Substitutions in a minibinder designed against Apis Slx1

The target was the structure-specific endonuclease subunit Slx1 from Apis, possibly a single domain of the protein.

Target sequence: MENSEVIEHFYGVYLLYSMNPQFKGRIYVGFTVDPCRRLKEHNAGKEHKGARKTSDKGPWNMVLIIHGFLNKTSALRFEWAWQHPHKSRRLKHIYVSNAKKKLQQKRKIRFHLSVLSEMLKIGPWCRLPLTIRWLDYEFYEEYYSLVAS

Starting design, a 69-residue minibinder: MREPIDVPLNPPPAARRIARRLGISEAEGNFIVTQAKQILGVDDAESLSDAELRRLHRRYLRLLGFNER

Co-folded model of the target and the binder:
Amino acid sequence: MENSEVIEHFYGVYLLYSMNPQFKGRIYVGFTVDPCRRLKEHNAGKEHKGARKTSDKGPWNMVLIIHGFLNKTSALRFEWAWQHPHKSRRLKHIYVSNAKKKLQQKRKIRFHLSVLSEMLKIGPWCRLPLTIRWLDYEFYEEYYSLVAS
Amino acid sequence: MREPIDVPLNPPPAARRIARRLGISEAEGNFIVTQAKQILGVDDAESLSDAELRRLHRRYLRLLGFNER
């Protein structure tokens, strides 16, 4: 039963939100095979395996993680699209064309939640048996108010 | 108090049936169906024994048991 002991088959795409008053509203979209360890790494900084973009802007809280991707490549494609909605043909319709508004829009968690909601409506992702695990109740409420409207 | 909220999206019917069979949530059942395919190469997770299904469920608890830490 060798394969039951391997943890390499978990593929999660997650959203972080900065709790630091100096960086309030900053977010990070990432990929992991071990979400608990990855959050600790982000909060430890780049000298302890954290990402450059998240270093010195902690503490970070994980808002949600999406899992259930069938392979690593599928999860990485999802992560990339969520990070770059302006470059995805499937997502261009939600992106504001004004460059200044695009920058402001990208810094707001509401924008990233709206991108997520649109991604989950389009193929191939709408057909995948994904699960959203919500770790932040307030943003959970905000997301579902967005999709209801 | 810090319990996560799991929202399964497009769970296959097998996920619900496995959840009932094991007495767990549909989200946990959905995880098991996916892991059966990825780890064991089994497209029909319901063909697995209860022991095999519970082994996959322990992976869920290990990887996603954030509310217990």
């Amino acid at each position: 039963m060798e394969n039951s002991e391997v943890i390499e088959h978990f593929y999660g795409v997650y959203l972080l939100y900065s709790m630091n008053p100096q960086f309030k509203g900053r977010i990070y979209v990432g990929f992991t095979v071990d979400p608990c360890r990855r959050l600790k790494e982000h909060n430890a900084g780049k000298e302890h395996k954290g990402a450059r973009k998240t270093s010195d802007k902690g503490p970070w809280n994980m808002v949600l993680i999406i899992h259930g991707f069938l392979n690593k490549t599928s999860a990485l494609r999802f992560e990339w699209a969520w990070q770059h909605p302006h470059k995805s043909r499937r997502l261009k319709h939600i992106y504001v064309s004004n460059a200044k508004k695009k920058l402001q829009q990208k810094r707001k968690i509401r924008f990233h939640l709206s991108v997520l909601s649109e991604m989950l409506k389009i193929g191939p992702w709408c057909r995948l048996p994904l699960t959203i695990r919500w770790l932040d109740y307030e943003f959970y409420e905000e997301y579902y108010s967005l999709v209801a409207s | 108090m810090r319990e996560p909220i799991d929202v399964p999206l497009n769970p296959p019917p097998a996920a619900r049936r496995i959840a009932r069979r094991l007495g767990i949530s549909e989200a946990e059942g959905n995880f098991i169906v996916t892991q059966a395919k990825q780890i064991l190469g089994v497209d029909d997770a319901e063909s697995l024994s209860d022991a095999e299904l519970r082994r996959l469920h322990r992976r869920y608890l290990r990887l996603l048991g954030f509310n217990e830490r």

The site comprised an exposed strand edge within target residues L130–W134, nearby helical residues including L120, Y140 and Y144, and an adjoining surface formed by H9, F10, P35, C36 and H67–L70. The binder paired its own strand with that edge and laid its second and third helices over the adjoining surface. All structures were models, and effects on binding were predicted by scoring their interfaces rather than measured. The starting sequence served as the first working design.

1. R69->L, at the binder's C terminus, left the score essentially unchanged. The arginine had no stable partner, whereas the leucine rested against target C36. This peripheral contact brought no evident benefit, and the substitution was not kept.

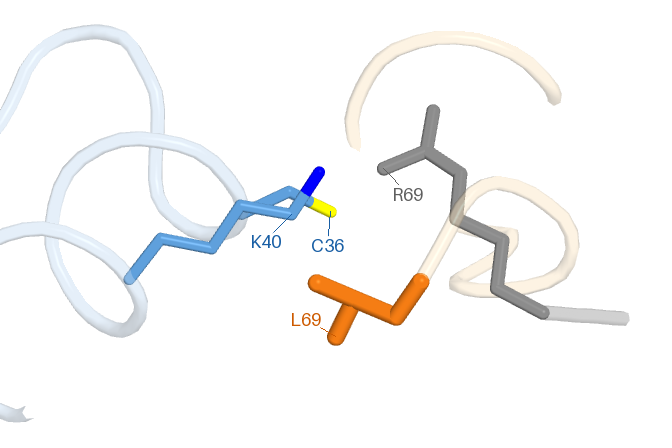
R69->L near target C36 and K40, with the old side chain in gray, the new one in orange and target residues in blue. Here and below, any dashes link polar atoms that lie close in one sampled model; the text counts only contacts that most of the models share.

2. Y60->Q, in the third helix, was computed to be neutral. The tyrosine's hydrogen bond to target R133 disappeared, and glutamine made no steady contact in its place. That bond appeared dispensable, although new contacts elsewhere, such as binder F31 with target H67, may have compensated. The working design kept Y60.

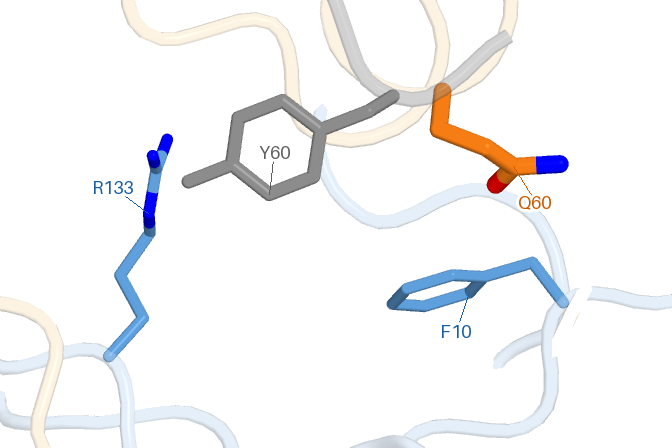
Y60->Q beside target F10 and R133.

3. With L64->F, also in the third helix, the candidate scored on a par with the working design and was set aside. Phenylalanine preserved the packing against target F10, H67 and R133 and reached P35, but the backbone hydrogen bond to target R133 was lost. The site seemed to accommodate a ring without rewarding it.

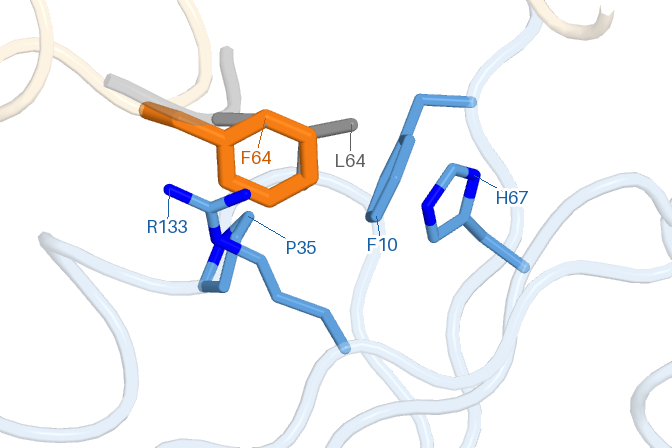
L64->F among target F10, P35, H67 and R133.

4. I39->D in the second helix, with L63->A and L64->Y in the third, was predicted to destabilize the complex and was dropped. The aspartate kept isoleucine's contact with target H9 and added a hydrogen bond, but lay near the like charge of target E8. Alanine still touched target F10, and tyrosine gained a hydrogen bond to target H67. Charge repulsion or reduced hydrophobic bulk at position 63 could have outweighed the new bonds, but the effects were not separable.

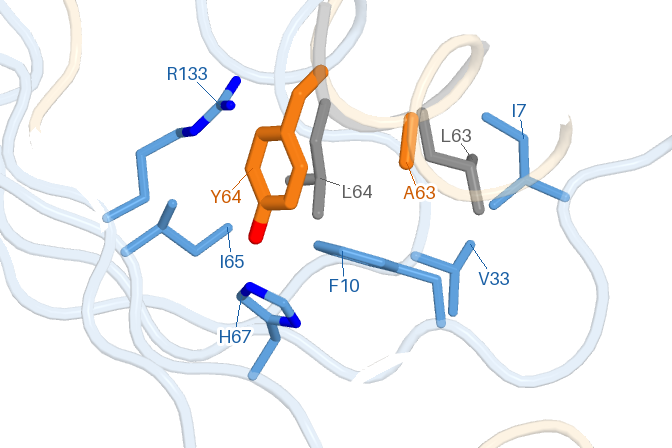
L64->Y and L63->A with target I7, F10, I65, H67 and R133.

5. The third-helix combination R59->L, L63->G and L64->Y was inferior by the score and was discarded. Position 59 lost its glancing contacts with the target's N-terminal segment, and glycine gave up most of leucine's contact with target F10. Tyrosine again bonded to target H67. Both this candidate and candidate 4 shortened L63 and introduced Y64, so either change could have been costly; glycine also tends to weaken helices.

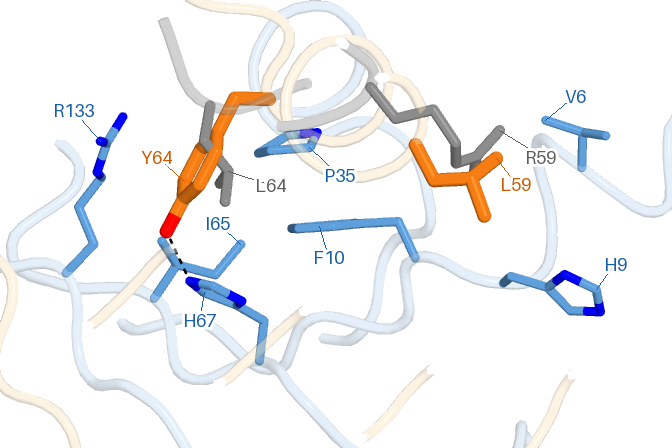
L64->Y and R59->L with target H9, F10, H67 and R133.

6. V7->I in the strand, together with R62->M and L64->T in the third helix, had no appreciable computed effect. Isoleucine retained the backbone pairing with target I132 and extended its packing from target Y144 to Y140 as well. Threonine kept contact with target F10 and hydrogen-bonded to R133 but lost H67, while position 62 remained unengaged. Gains and losses may have cancelled, and none of the three was retained.

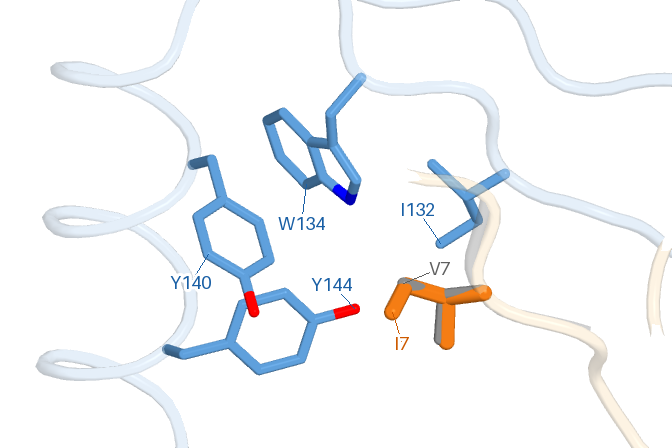
V7->I beside target I132, W134, Y140 and Y144.

7. K37->R, in the second helix, was predicted neither to stabilize nor to destabilize the complex. Lysine had no steady target contact, and arginine, with the same charge, only grazed target L70. The working design stood.

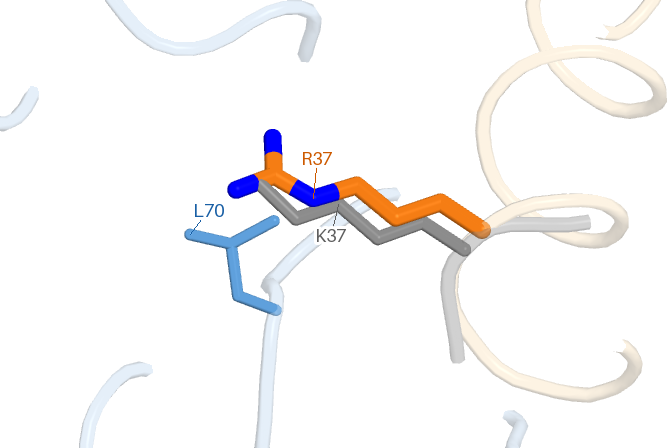
K37->R near target L70.

8. R59->S made little difference to the score and was not adopted. In place of arginine's faint contacts along the target's N-terminal segment, serine settled against target E8. The long, positive side chain was apparently not needed here.

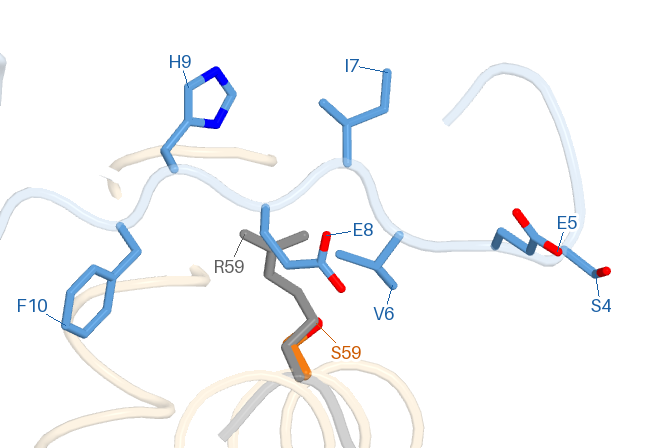
R59->S alongside target residues S4 through F10.

9. R59->H was computed to be neither favorable nor unfavorable. Histidine leaned on target I7, but, as with serine, a more definite contact with this segment did not register as a gain. R59 remained in the binder.

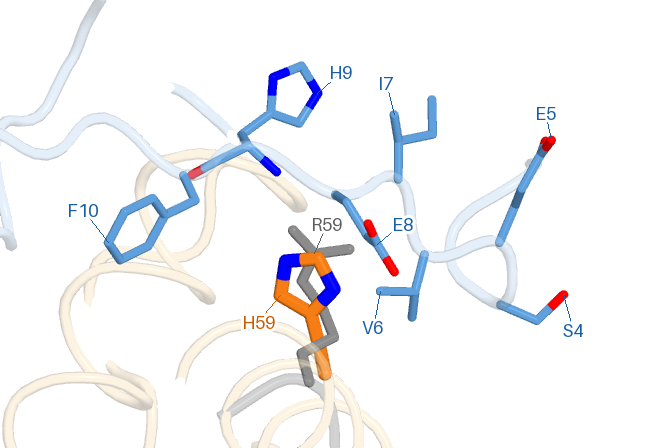
R59->H alongside target residues S4 through F10.

10. T34->V, in the second helix, was predicted to stabilize the complex. Valine kept threonine's contact with target G68 and added one with P129. The two side chains are similar in shape, so exchanging a hydroxyl for a methyl probably suited this largely nonpolar patch. The candidate became the working design.

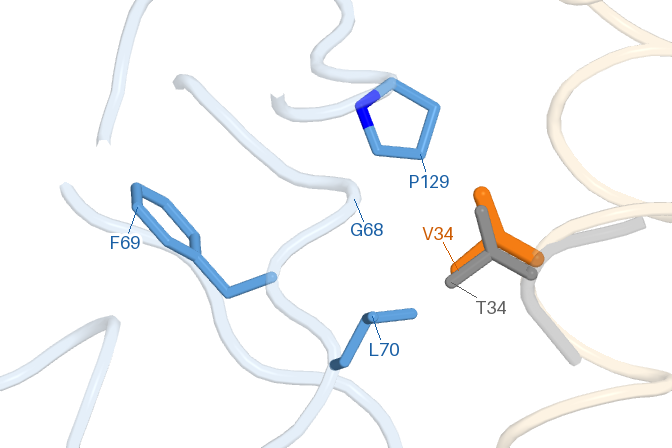
T34->V among target G68, F69, L70 and P129.

11. D6->Q and L9->W in the strand, with R69->D at the terminus, were computed to be strongly unfavorable and were rejected. Previously, D6 had formed a salt bridge with target R133, and L9 had nestled among target L120, L130 and I132. The candidate could not be placed reliably on the target, so its contacts were unknown. Loss of the charge pair and crowding by tryptophan were plausible but unseparated causes.

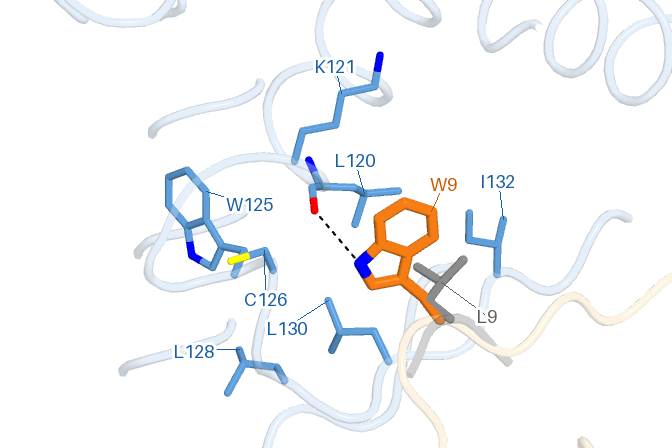
L9->W with target L120, W125, L128, L130 and I132.

12. P4->D, in the loop preceding the strand, proved inferior by the score. Aspartate preserved proline's contacts with target R133 and L135 and even added a salt bridge to R133, so the contacts did not explain the result. Proline, whose rigidity may help position the strand, was retained.

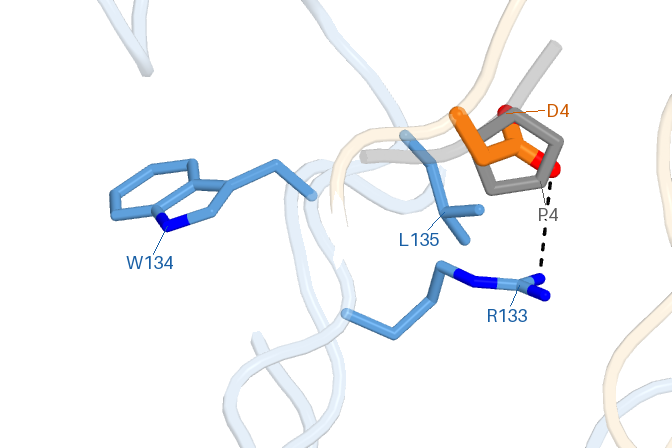
P4->D beside target R133, W134 and L135.

13. Q38->T, in the second helix, was computed to be favorable and entered the working design. Glutamine's hydrogen bond to the backbone of target F69 was lost, while contact with target L70 persisted. A short, branched side chain may have fitted against this loop at a lower cost in conformational freedom.

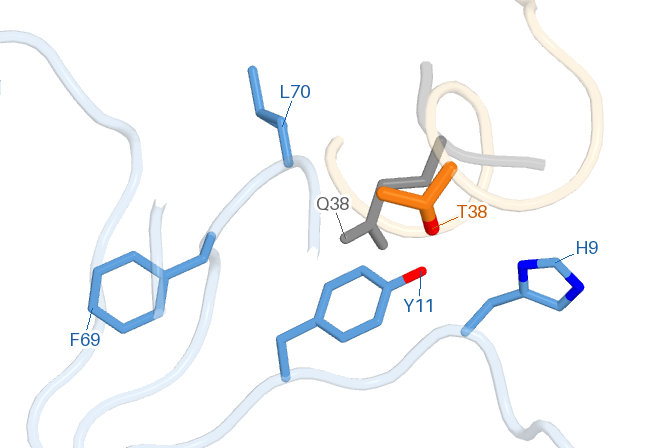
Q38->T among target H9, Y11, F69 and L70.

14. For P12->L, in the loop after the strand, the score was about level. Leucine lay against target P129, which the binder's proline had only brushed, but binder N30 lost its hydrogen bond to target T131. The two changes may have offset each other, and the substitution was not carried forward.

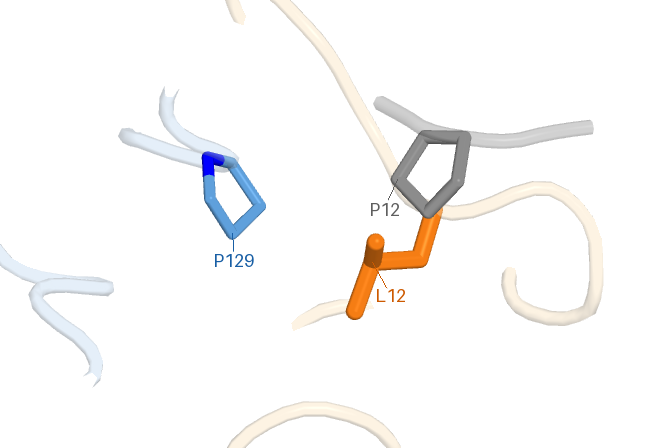
P12->L next to target P129.

15. P8->T in the strand, A14->E in the first helix and K37->V in the second were together predicted to leave stability unchanged. Threonine turned proline's marginal contact with target T131 into a hydrogen bond. Position 14 stayed out of the interface, and valine largely relinquished the contact that K37 by then made with target L70. Binder L9 also lost packing against target L130 and I132. The working design was not altered.

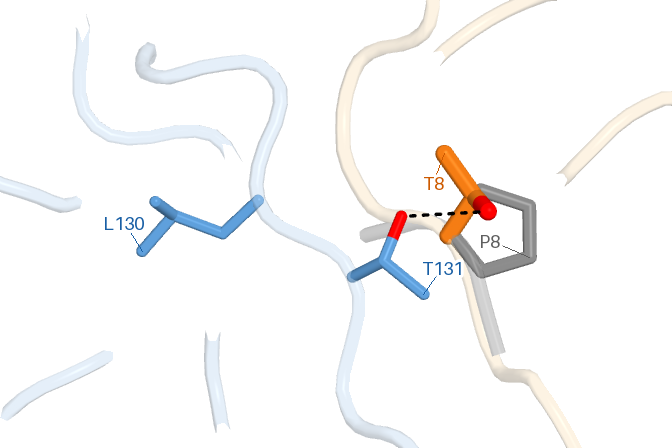
P8->T beside target L130 and T131.

16. I5->W and D6->T in the strand, with N10->W just beyond it, were predicted to destabilize the complex severely. In the working design, I5 had lain against target Y137 and Y140, D6 had paired with target R133, and N10 had hydrogen-bonded to the backbone of target C126 and R127. No trustworthy binding arrangement emerged, and the candidate was abandoned. As in candidate 11, removal of D6 coincided with added tryptophan bulk, so neither could be blamed alone.

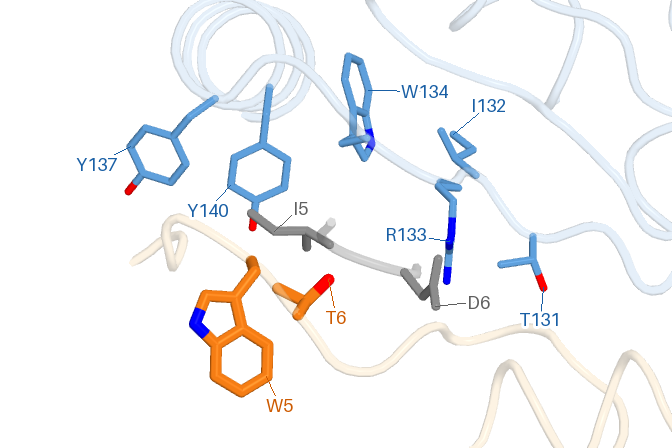
I5->W and D6->T, superimposed on the working design's pose, with target R133, W134, Y137 and Y140.

17. A candidate carrying P8->T, K37->V and Y60->F was superior by the score, and all three substitutions were kept. T8 again hydrogen-bonded to target T131, and V37 made no steady contact. Phenylalanine packed against target R133, to which tyrosine had hydrogen-bonded. Comparison with candidate 15 pointed toward Y60->F, although the absence of A14->E prevented a clean attribution. Since Y60->Q had been neutral, any benefit probably came from a nonpolar ring against the arginine rather than from merely losing the bond.

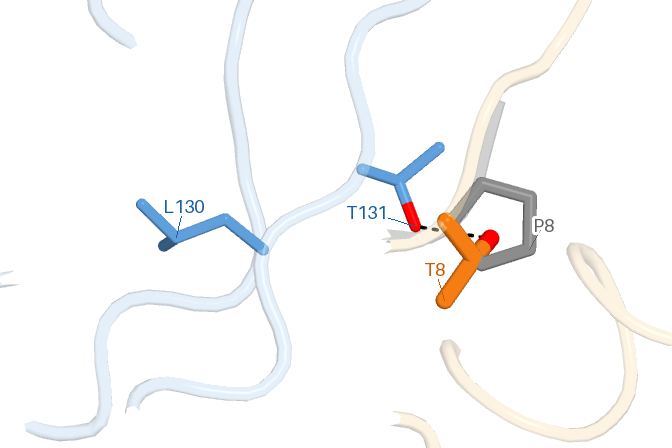
P8->T with target L130 and T131.

18. V34->I scored much like the working design and was not taken up. Isoleucine touched the same target residues as valine, namely G68, L70 and P129. The patch apparently had room for the extra carbon but gained little from it.

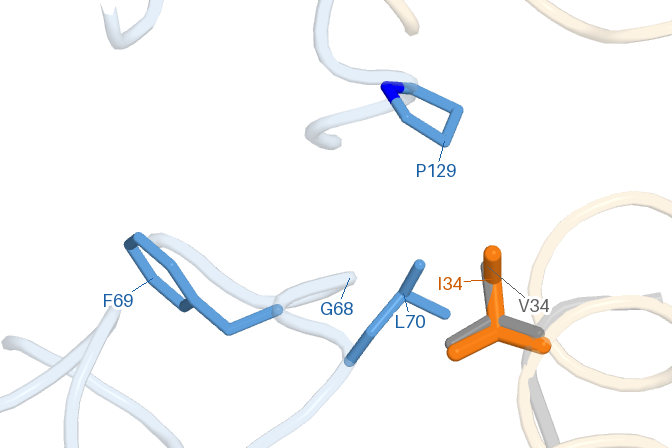
V34->I among target G68, F69, L70 and P129.

The best design overall was candidate 17, which carried P8->T, T34->V, K37->V, Q38->T and Y60->F. It was far superior to the starting design by the score, and its interface was predicted with confidence.

Final sequence: MREPIDVTLNPPPAARRIARRLGISEAEGNFIVVQAVTILGVDDAESLSDAELRRLHRRFLRLLGFNER

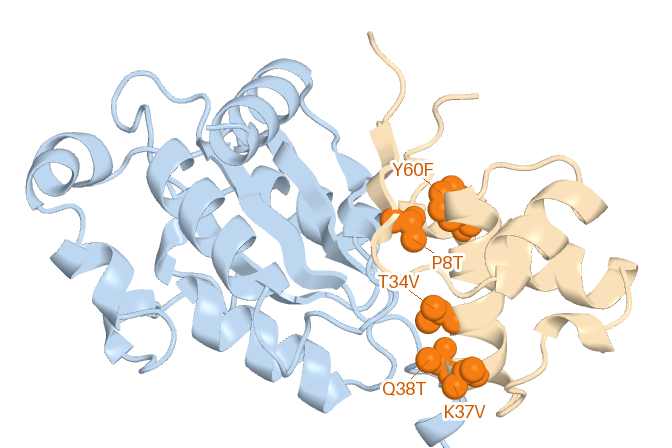
The final complex, with the target in pale blue, the binder in pale orange and side chains that differ from the start as orange spheres.

The predictions favored a binder strand whose I5, V7 and L9 paired through the backbone with target W134, I132 and L130, while presenting medium-sized aliphatic side chains to target Y137, Y140, Y144 and L120. This strand was accompanied by proline at position 4, aspartate at 6 for target R133, threonine at 8 for target T131, and asparagine at 10 for the target's loop backbone. On the second helix, the models preferred a branched nonpolar residue at 34 and a compact threonine at 38, both against the target's G68–L70 loop. Hydrophobic binder residues completed the interface: F31, L63 and L64 around target F10, F60 against target R133, and F66 against target P35 and C36.

Extra contacts from binder positions 12, 59 and 69 brought no predicted gain. The predictions disfavored aspartate at 4, combinations that shortened L63 while placing tyrosine at 64, and, most strongly, combinations that removed D6 while introducing tryptophan in or beside the strand.